# Mutating a nanobody against the sigma 54 modulation protein

The target is the sigma 54 modulation protein / S30EA ribosomal protein from Alphaproteobacteria.

Target sequence: MLVQINTDNRVEGNEVANAAIEERLRERLSRFADRLTRVEVHVRDVDGDRNGGQGIAVSLEARPAGGQPIAVNDQAATVDSAVAGALRKAVDILDRSFAKQDAVR

Starting nanobody, numbered sequentially rather than by an antibody scheme: EVQLVESGGGLVQPGGSLRLSCAASGFTFSASFLSWVRQAPGKGLEWVAVILSIGNRTDYVDSVKGRFTISRDNAKKSLYLQMNSLRAEDTAVYYCARVEFFIFGGLYPDILVRGQGTLVTVSS

The predicted pose of the binder on its target:
Amino acid sequence: MLVQINTDNRVEGNEVANAAIEERLRERLSRFADRLTRVEVHVRDVDGDRNGGQGIAVSLEARPAGGQPIAVNDQAATVDSAVAGALRKAVDILDRSFAKQDAVR
Amino acid sequence: EVQLVESGGGLVQPGGSLRLSCAASGFTFSASFLSWVRQAPGKGLEWVAVILSIGNRTDYVDSVKGRFTISRDNAKKSLYLQMNSLRAEDTAVYYCARVEFFIFGGLYPDILVRGQGTLVTVSS
């Protein structure tokens, strides 16, 4: 499973912070690892929008080896909370998507 | 308050074109997944197109691929649908929608918010 972490220029993006996000991704998605080829995460500071300049937006795309990609987003006050929310949604969608795929074979 | 206002519908002959617009307010537009959905007379909602918050990630229902183009302008908080080569089967009320997630080539996402709709009629 290939993991890519992208941060915009307003979010502190360094090797240690991105490595921590990647470790959390790999842990939360570990039971899907044999069925995913790629996970891509984008982290943005959406200051100046209607969230009062404190919002972090996360977009996550997961690409199954034998299925269609899924995309989720979440928005929270911190990077950790936004990543956690996006991962929770991704786990739920992947569970439902793979359960339906497995039932049809 | 969250608002989505569609415009640009009308009567058009088969083979014609229309451009739909959606003005959005009350939410973080640039962080949102956006979609066009439609409802033909006497039918349920049909997903038409989606555009993600990041990159040029779009998808379409098979029946409109190559004819319809979804786009967004984050600075203007506006969503668009360019509809070309219109057919009678495209007759519907078109809604701008904010969605929570998306499965490419797959199931309809849950719609968080939609507007009042704009009517497109394709008739000779």

All structures and binding outcomes here come from computation, not measurement.

## The CDR loops along the target's strands

What happens when the nanobody takes S30E in CDR1, I54F in CDR2 and F101I in CDR3?

Prediction: Predicted affinity increases, and this variant becomes the parent sequence. Binder F54 lies against target H42 and S59, where isoleucine met H42 and R44, and binder S53 gains hydrogen bonds to target R44 and S59. Binder E30 keeps a backbone hydrogen bond to target R44 but loses the bond to D49, while binder I101 still covers target V72 and I93. An aromatic ring may suit the histidine, but the three mutations share the credit.

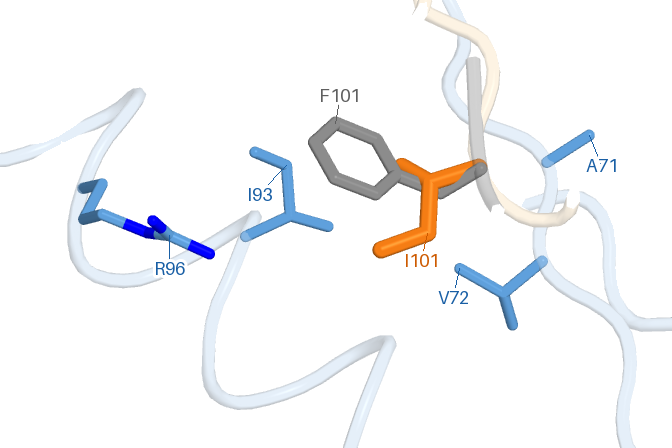
F101I, with the old side chain gray, the new one orange, and target A71, V72, I93 and R96 blue. Here and below, any dashes link polar atoms that lie close in one sampled model; some don't hold up in repeat predictions, and the text doesn't count them.

How does F33L in CDR1 fare?

Prediction: Predicted affinity decreases sharply, and no reliable pose emerges. In the parent, binder F33 spans target S59, A71, V72 and N73. Leucine is also hydrophobic, but probably cannot cover these strands as a flat ring does.

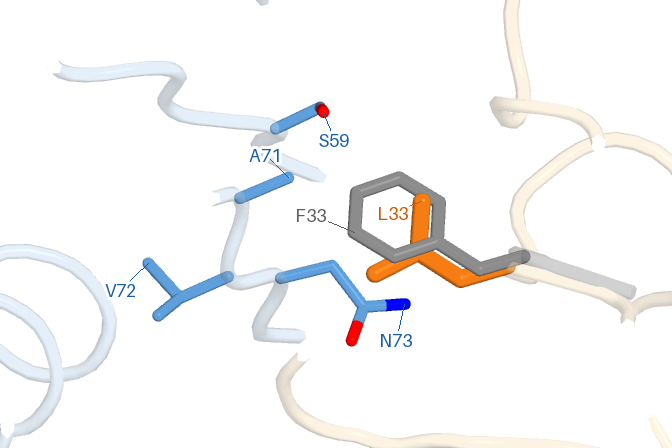
F33L beside target S59, A71, V72 and N73.

What do E100D and F102Y do in CDR3?

Prediction: They leave predicted affinity about the same, so the parent stays. Binder D100 retains the backbone hydrogen bond with target N73 and the salt bridge with K89, and now rests against both. Binder Y102 still pairs with target A71 through the backbone, which either side chain allows.

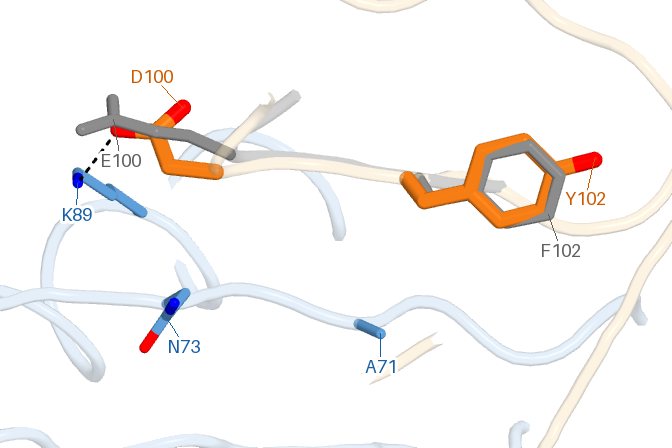
E100D and F102Y near target A71, N73 and K89.

What if CDR2 carries S53T and R57L?

Prediction: There is a large decrease in predicted affinity, with no dependable model of the complex. In the parent, binder S53 hydrogen-bonds to target R44 and S59, and binder R57 forms a salt bridge with target E61. Leucine cannot pair with that acid, and threonine's extra methyl may crowd the loop. Either could contribute.

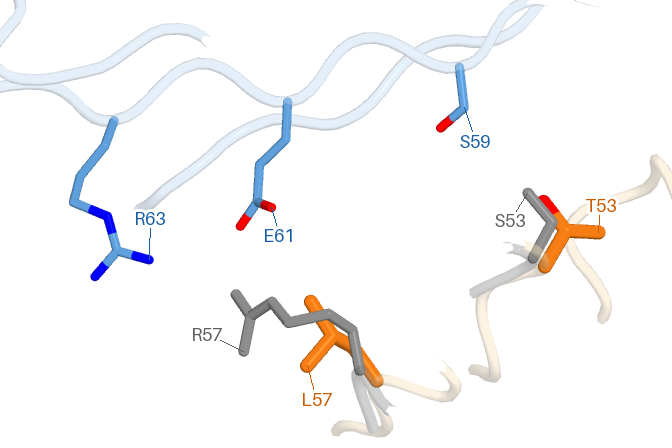
R57L and S53T with target S59, E61 and R63.

How does E30S in CDR1 combine with I101Y and F102Y in CDR3?

Prediction: Predicted affinity holds roughly steady, and none of the three is kept. Binder residues 30 and 102 preserve their backbone hydrogen bonds to target R44 and A71, respectively. Binder Y101 covers target V72 and I93 as isoleucine did, suggesting that this hydrophobic patch accepts more than one shape.

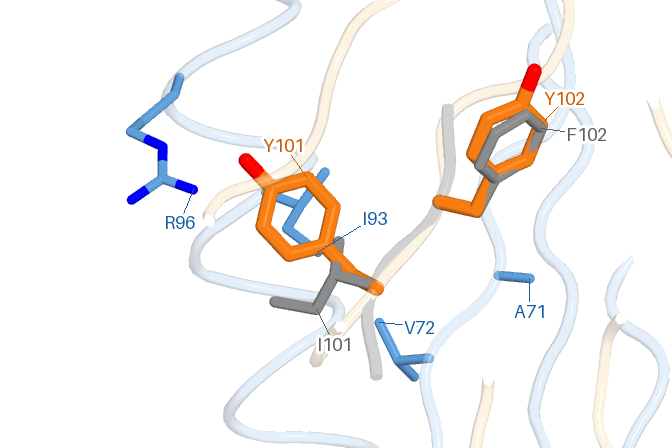
I101Y and F102Y near target A71, V72, I93 and R96.

## CDR2 and the neighbouring loops

What follows from G26N and A31W in CDR1, together with F54T in CDR2?

Prediction: Predicted affinity decreases greatly, and the nanobody cannot be placed with confidence. In the parent, binder G26 has no lasting contact, A31 makes a backbone hydrogen bond to target N73, and binder F54 sits against target H42 and S59. Tryptophan may be too bulky so near the strand, and threonine offers much less surface than a ring, but these effects cannot be separated.

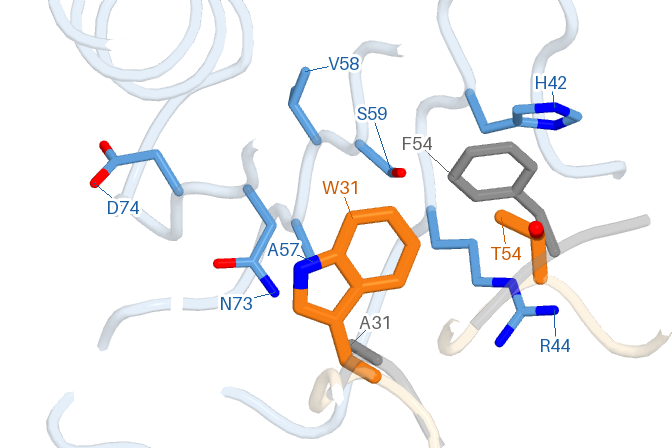
A31W and F54T among target H42, R44, S59 and N73.

What is the effect of two hydrophobic mutations, E30L in CDR1 and R57F in CDR2?

Prediction: The pair decreases predicted affinity. Binder F57 only grazes target E61 and R63, giving up the salt bridge to E61. Binder L30 leans on target R44, but binder residues 30 and 53 both lose their backbone hydrogen bonds to it. New packing by binder F54 and E100 apparently fails to offset the lost polar contacts.

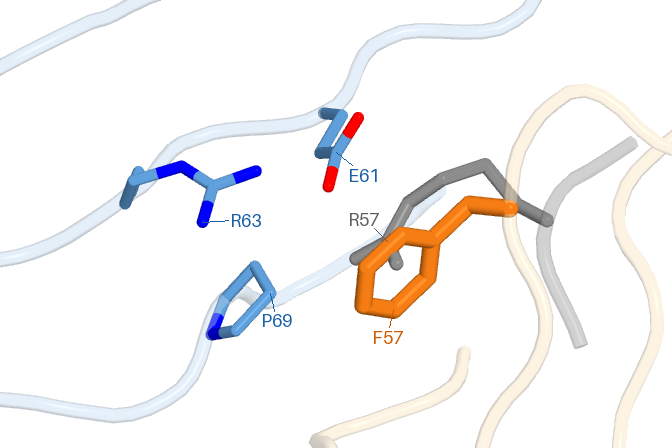
R57F beside target E61, R63 and P69.

How does a variant with F54S in CDR2 and G105Y in CDR3 compare?

Prediction: Its predicted affinity decreases steeply, leaving no trustworthy pose. Serine removes the ring that met target H42 and S59, echoing the variant containing F54T. However, binder G105 only brushes target Q68, and replacing this flexible residue with tyrosine could also distort CDR3.

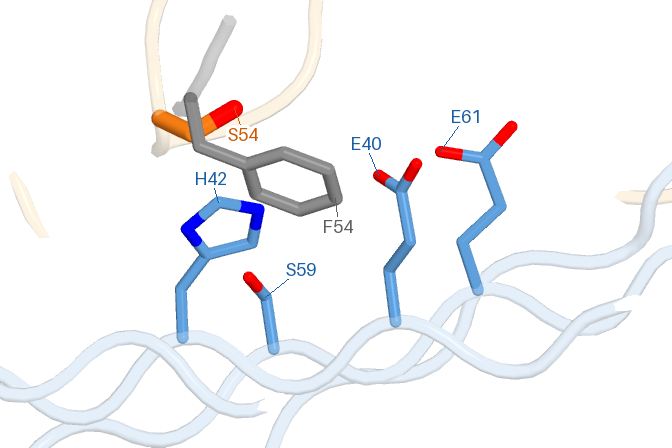
F54S with target E40, H42, S59 and E61.

What does G55S in CDR2 do by itself?

Prediction: It increases predicted affinity and joins the parent sequence. Glycine made no persistent contact, whereas serine hydrogen-bonds to target E61. The loop also seems to resettle: binder L52 now touches target E61, and binder F54 reaches target R44 and V46. These gains appear to outweigh the hydrogen bonds lost by binder E30 and S53, and a small hydroxyl donor is a natural partner for a carboxylate.

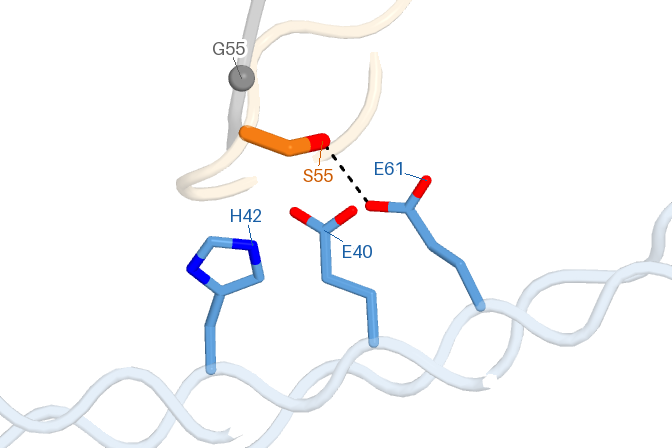
G55S near target E40, H42 and E61.

What happens with larger residues in CDR1 and CDR3, through F33W and G105H?

Prediction: A large decrease in predicted affinity follows, and the pose is uncertain. Tryptophan may overfill the space that binder F33 occupies over target S59, A71, V72 and N73. The loss of binder G105, near target Q68, is again an alternative explanation.

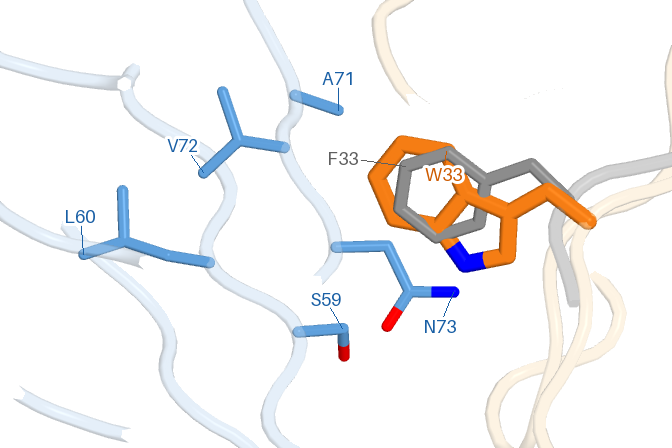
F33W beside target S59, A71, V72 and N73.

How about S55T in CDR2 with E100L and P109G in CDR3?

Prediction: Predicted affinity is essentially unchanged, and the parent is retained. Binder T55 trades the hydrogen bond to target E61 for packing against H42, while binder F54 and R57 add packing that may compensate. Binder L100 keeps the backbone bond with target N73 but loses the salt bridge to K89, suggesting that this charge pair is dispensable. Binder residue 109 has no steady contact in either form.

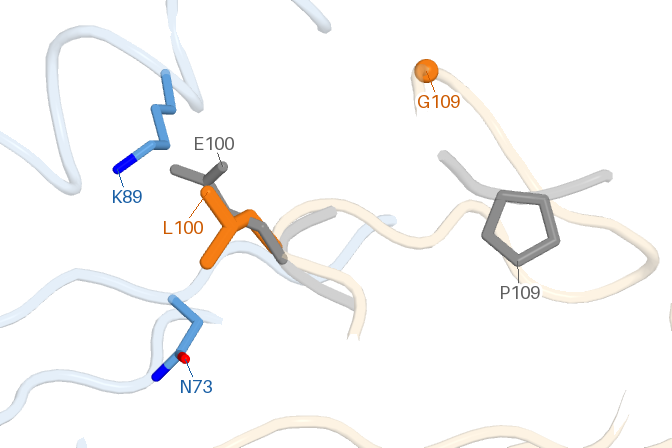
E100L and P109G, shown with target N73 and K89.

What comes of L52F in CDR2?

Prediction: Predicted affinity decreases. Phenylalanine touches target E61 and A71 just as leucine does, so the contacts do not explain the result. The larger, stiffer side chain may simply fit less comfortably.

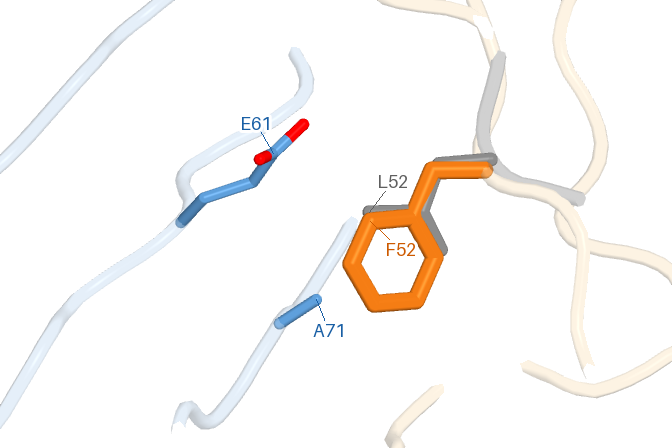
L52F next to target E61 and A71.

## CDR1, CDR3 and their surroundings

What if F33L in CDR1 is paired with S53T in CDR2?

Prediction: This variant shows a decrease in predicted affinity. Binder L33 keeps contact with target N73 but no longer reaches S59, A71 or V72. Binder T53 gains a hydrogen bond to target N73, where serine only skimmed target S59. Given the earlier result for F33L alone, the missing ring is the likelier cause.

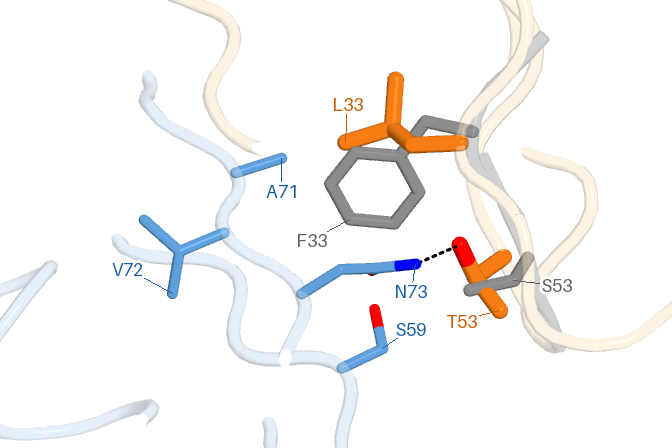
F33L and S53T with target S59, A71, V72 and N73.

How do E30S in CDR1 and E100I and I101Y in CDR3 act together?

Prediction: Predicted affinity barely moves, so the parent stands. Binder S30 has only a glancing contact with target V46, on which glutamate rested. Binder I100 loses the bonds to target N73 and K89, and binder Y101 touches target I93 but not V72. The contacts do not explain why these losses cost so little.

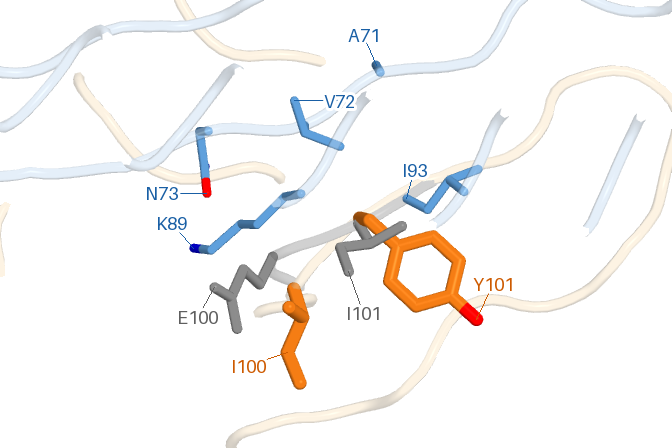
I101Y and E100I near target V72, N73, K89 and I93.

What difference does T28I make in CDR1?

Prediction: There is no clear change in predicted affinity, and the mutation is not kept. Both branched side chains rest on target V46, so extra hydrophobicity seems to add little beside this target loop.

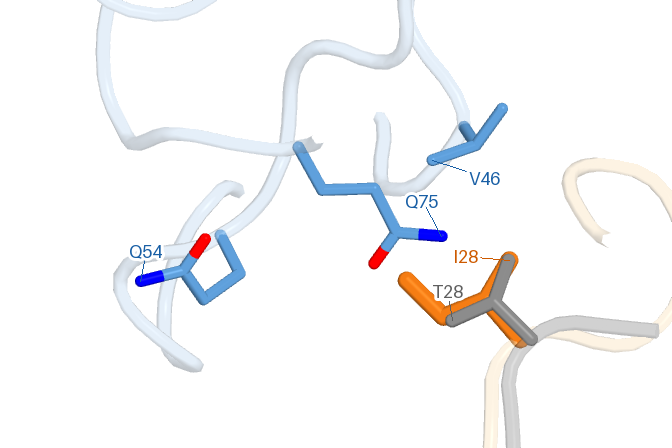
T28I with target V46, Q54 and Q75.

What results from one mutation in each CDR: A31R, F54R and F104L?

Prediction: Predicted affinity decreases, and the nanobody adopts a different pose. Binder R31 makes its backbone hydrogen bond to target R24 instead of N73. Binder R54 sits against target E23 and R26, rather than H42, R44, V46 and A57. Binder L104 loses both packing and backbone pairing with target P69. Arginine may be a poor match near the positively charged target R44, though no single mutation can be blamed.

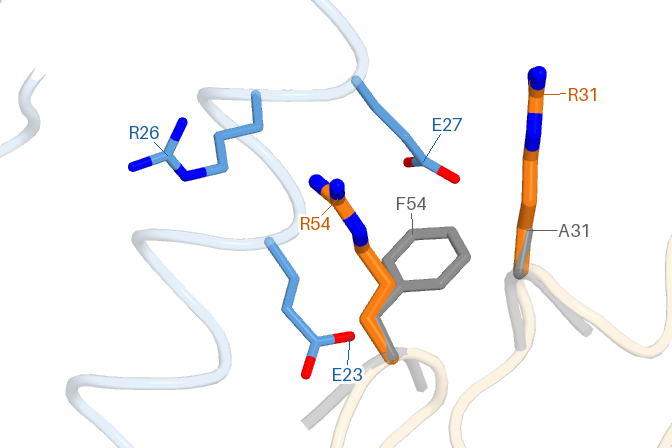
F54R and A31R near target E23, R26 and E27, with the old binder laid onto the new pose.

What happens when I103K puts a charge into CDR3?

Prediction: Predicted affinity stays about level, and the parent keeps isoleucine. Lysine lies against the same target residues, I70 and I93. Its hydrocarbon stem can plausibly supply the packing while its charged tip remains in water.

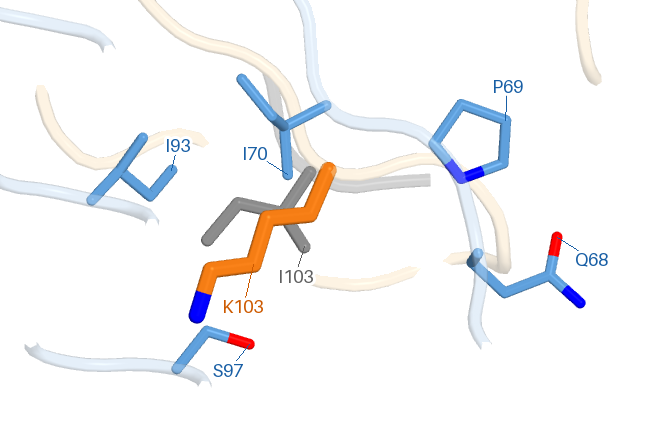
I103K among target Q68, P69, I70, I93 and S97.

How does F33I in CDR1 fare alongside S53Y and S55H in CDR2?

Prediction: Predicted affinity decreases heavily, with no convincing bound pose. The variant removes the binder's F33 ring from the target strands and replaces the serine that bonds to target E61. Two bulky residues in place of serines may also crowd CDR2.

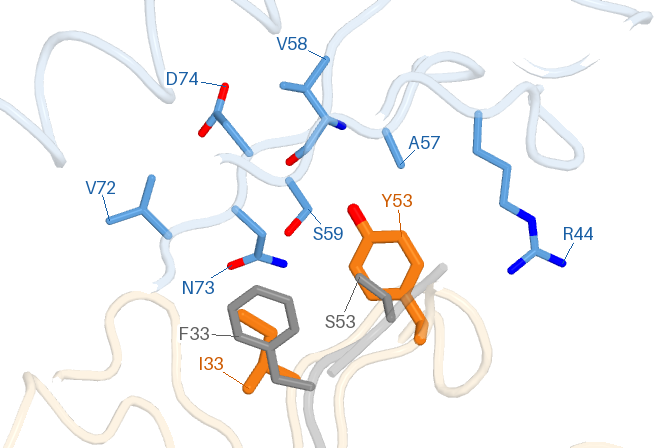
F33I and S53Y near target R44, S59, V72 and N73.

What do I101Y and L112D do in CDR3?

Prediction: Together they increase predicted affinity, and both enter the parent sequence. Binder Y101 covers target V72 and I93 as isoleucine did, and residue 112 has no steady target contact before or after. Binder T28 gains packing on target Q75. Binder E100 loses its backbone bond with target N73 and its packing on K89, but also escapes the like charge of target D74. The contacts offer no clear explanation. Earlier variants containing I101Y were neutral, which hints at an indirect role for L112D, although it is never tested alone.

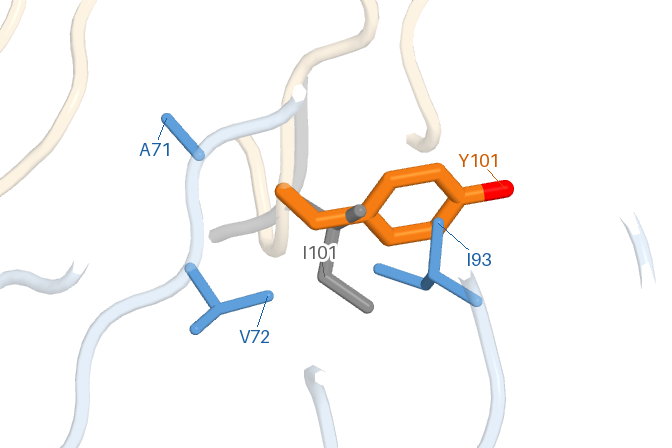
I101Y beside target A71, V72 and I93.

## The whole interface

The best design carries S30E, I54F, G55S, F101Y and L112D relative to the start. Its predicted affinity is far higher than the starting nanobody's, and its interface is modelled with moderate confidence.

Final sequence: EVQLVESGGGLVQPGGSLRLSCAASGFTFEASFLSWVRQAPGKGLEWVAVILSFSNRTDYVDSVKGRFTISRDNAKKSLYLQMNSLRAEDTAVYYCARVEYFIFGGLYPDIDVRGQGTLVTVSS

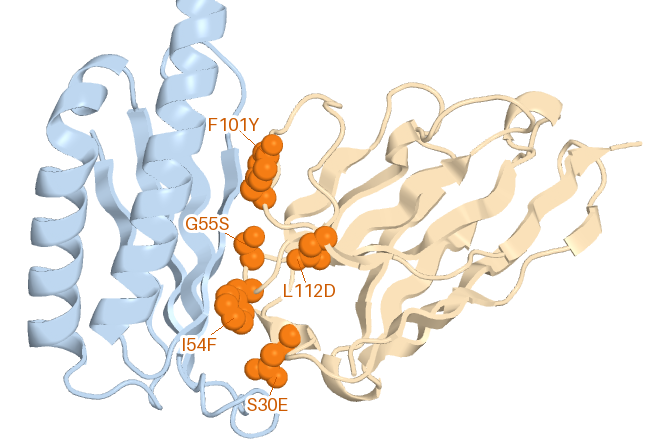
The final complex, with the target pale blue, the binder pale orange, and side chains that differ from the start as orange spheres.

Against this target, the predictions favor phenylalanine at binder position 33, spread across target S59 and A71 to N73. In CDR2 they favor leucine over phenylalanine at 52, a ring at 54 against target H42, R44, V46 and A57, and a small hydroxyl residue at 55 near target E61. They also favor binder R57, which pairs with target E40 and E61. The evidence for positions 54 and 57 comes only from combined mutations.

In CDR3, binder residues 102 and 104 pair their backbones with target A71 and P69. Binder positions 101 and 103 appear to need nonpolar surface for target I70, V72 and I93, but accept varied side chains. Binder positions 28, 30 and 100 are also fairly tolerant, and Y101 with D112 is a favored combination.

The predictions argue against replacing binder F33, enlarging L52, putting small polar or charged residues at 54, or removing the charge at 57. Bulky replacements for binder A31, S53 and G105 also deserve caution, since they occur only in combinations that decrease predicted affinity.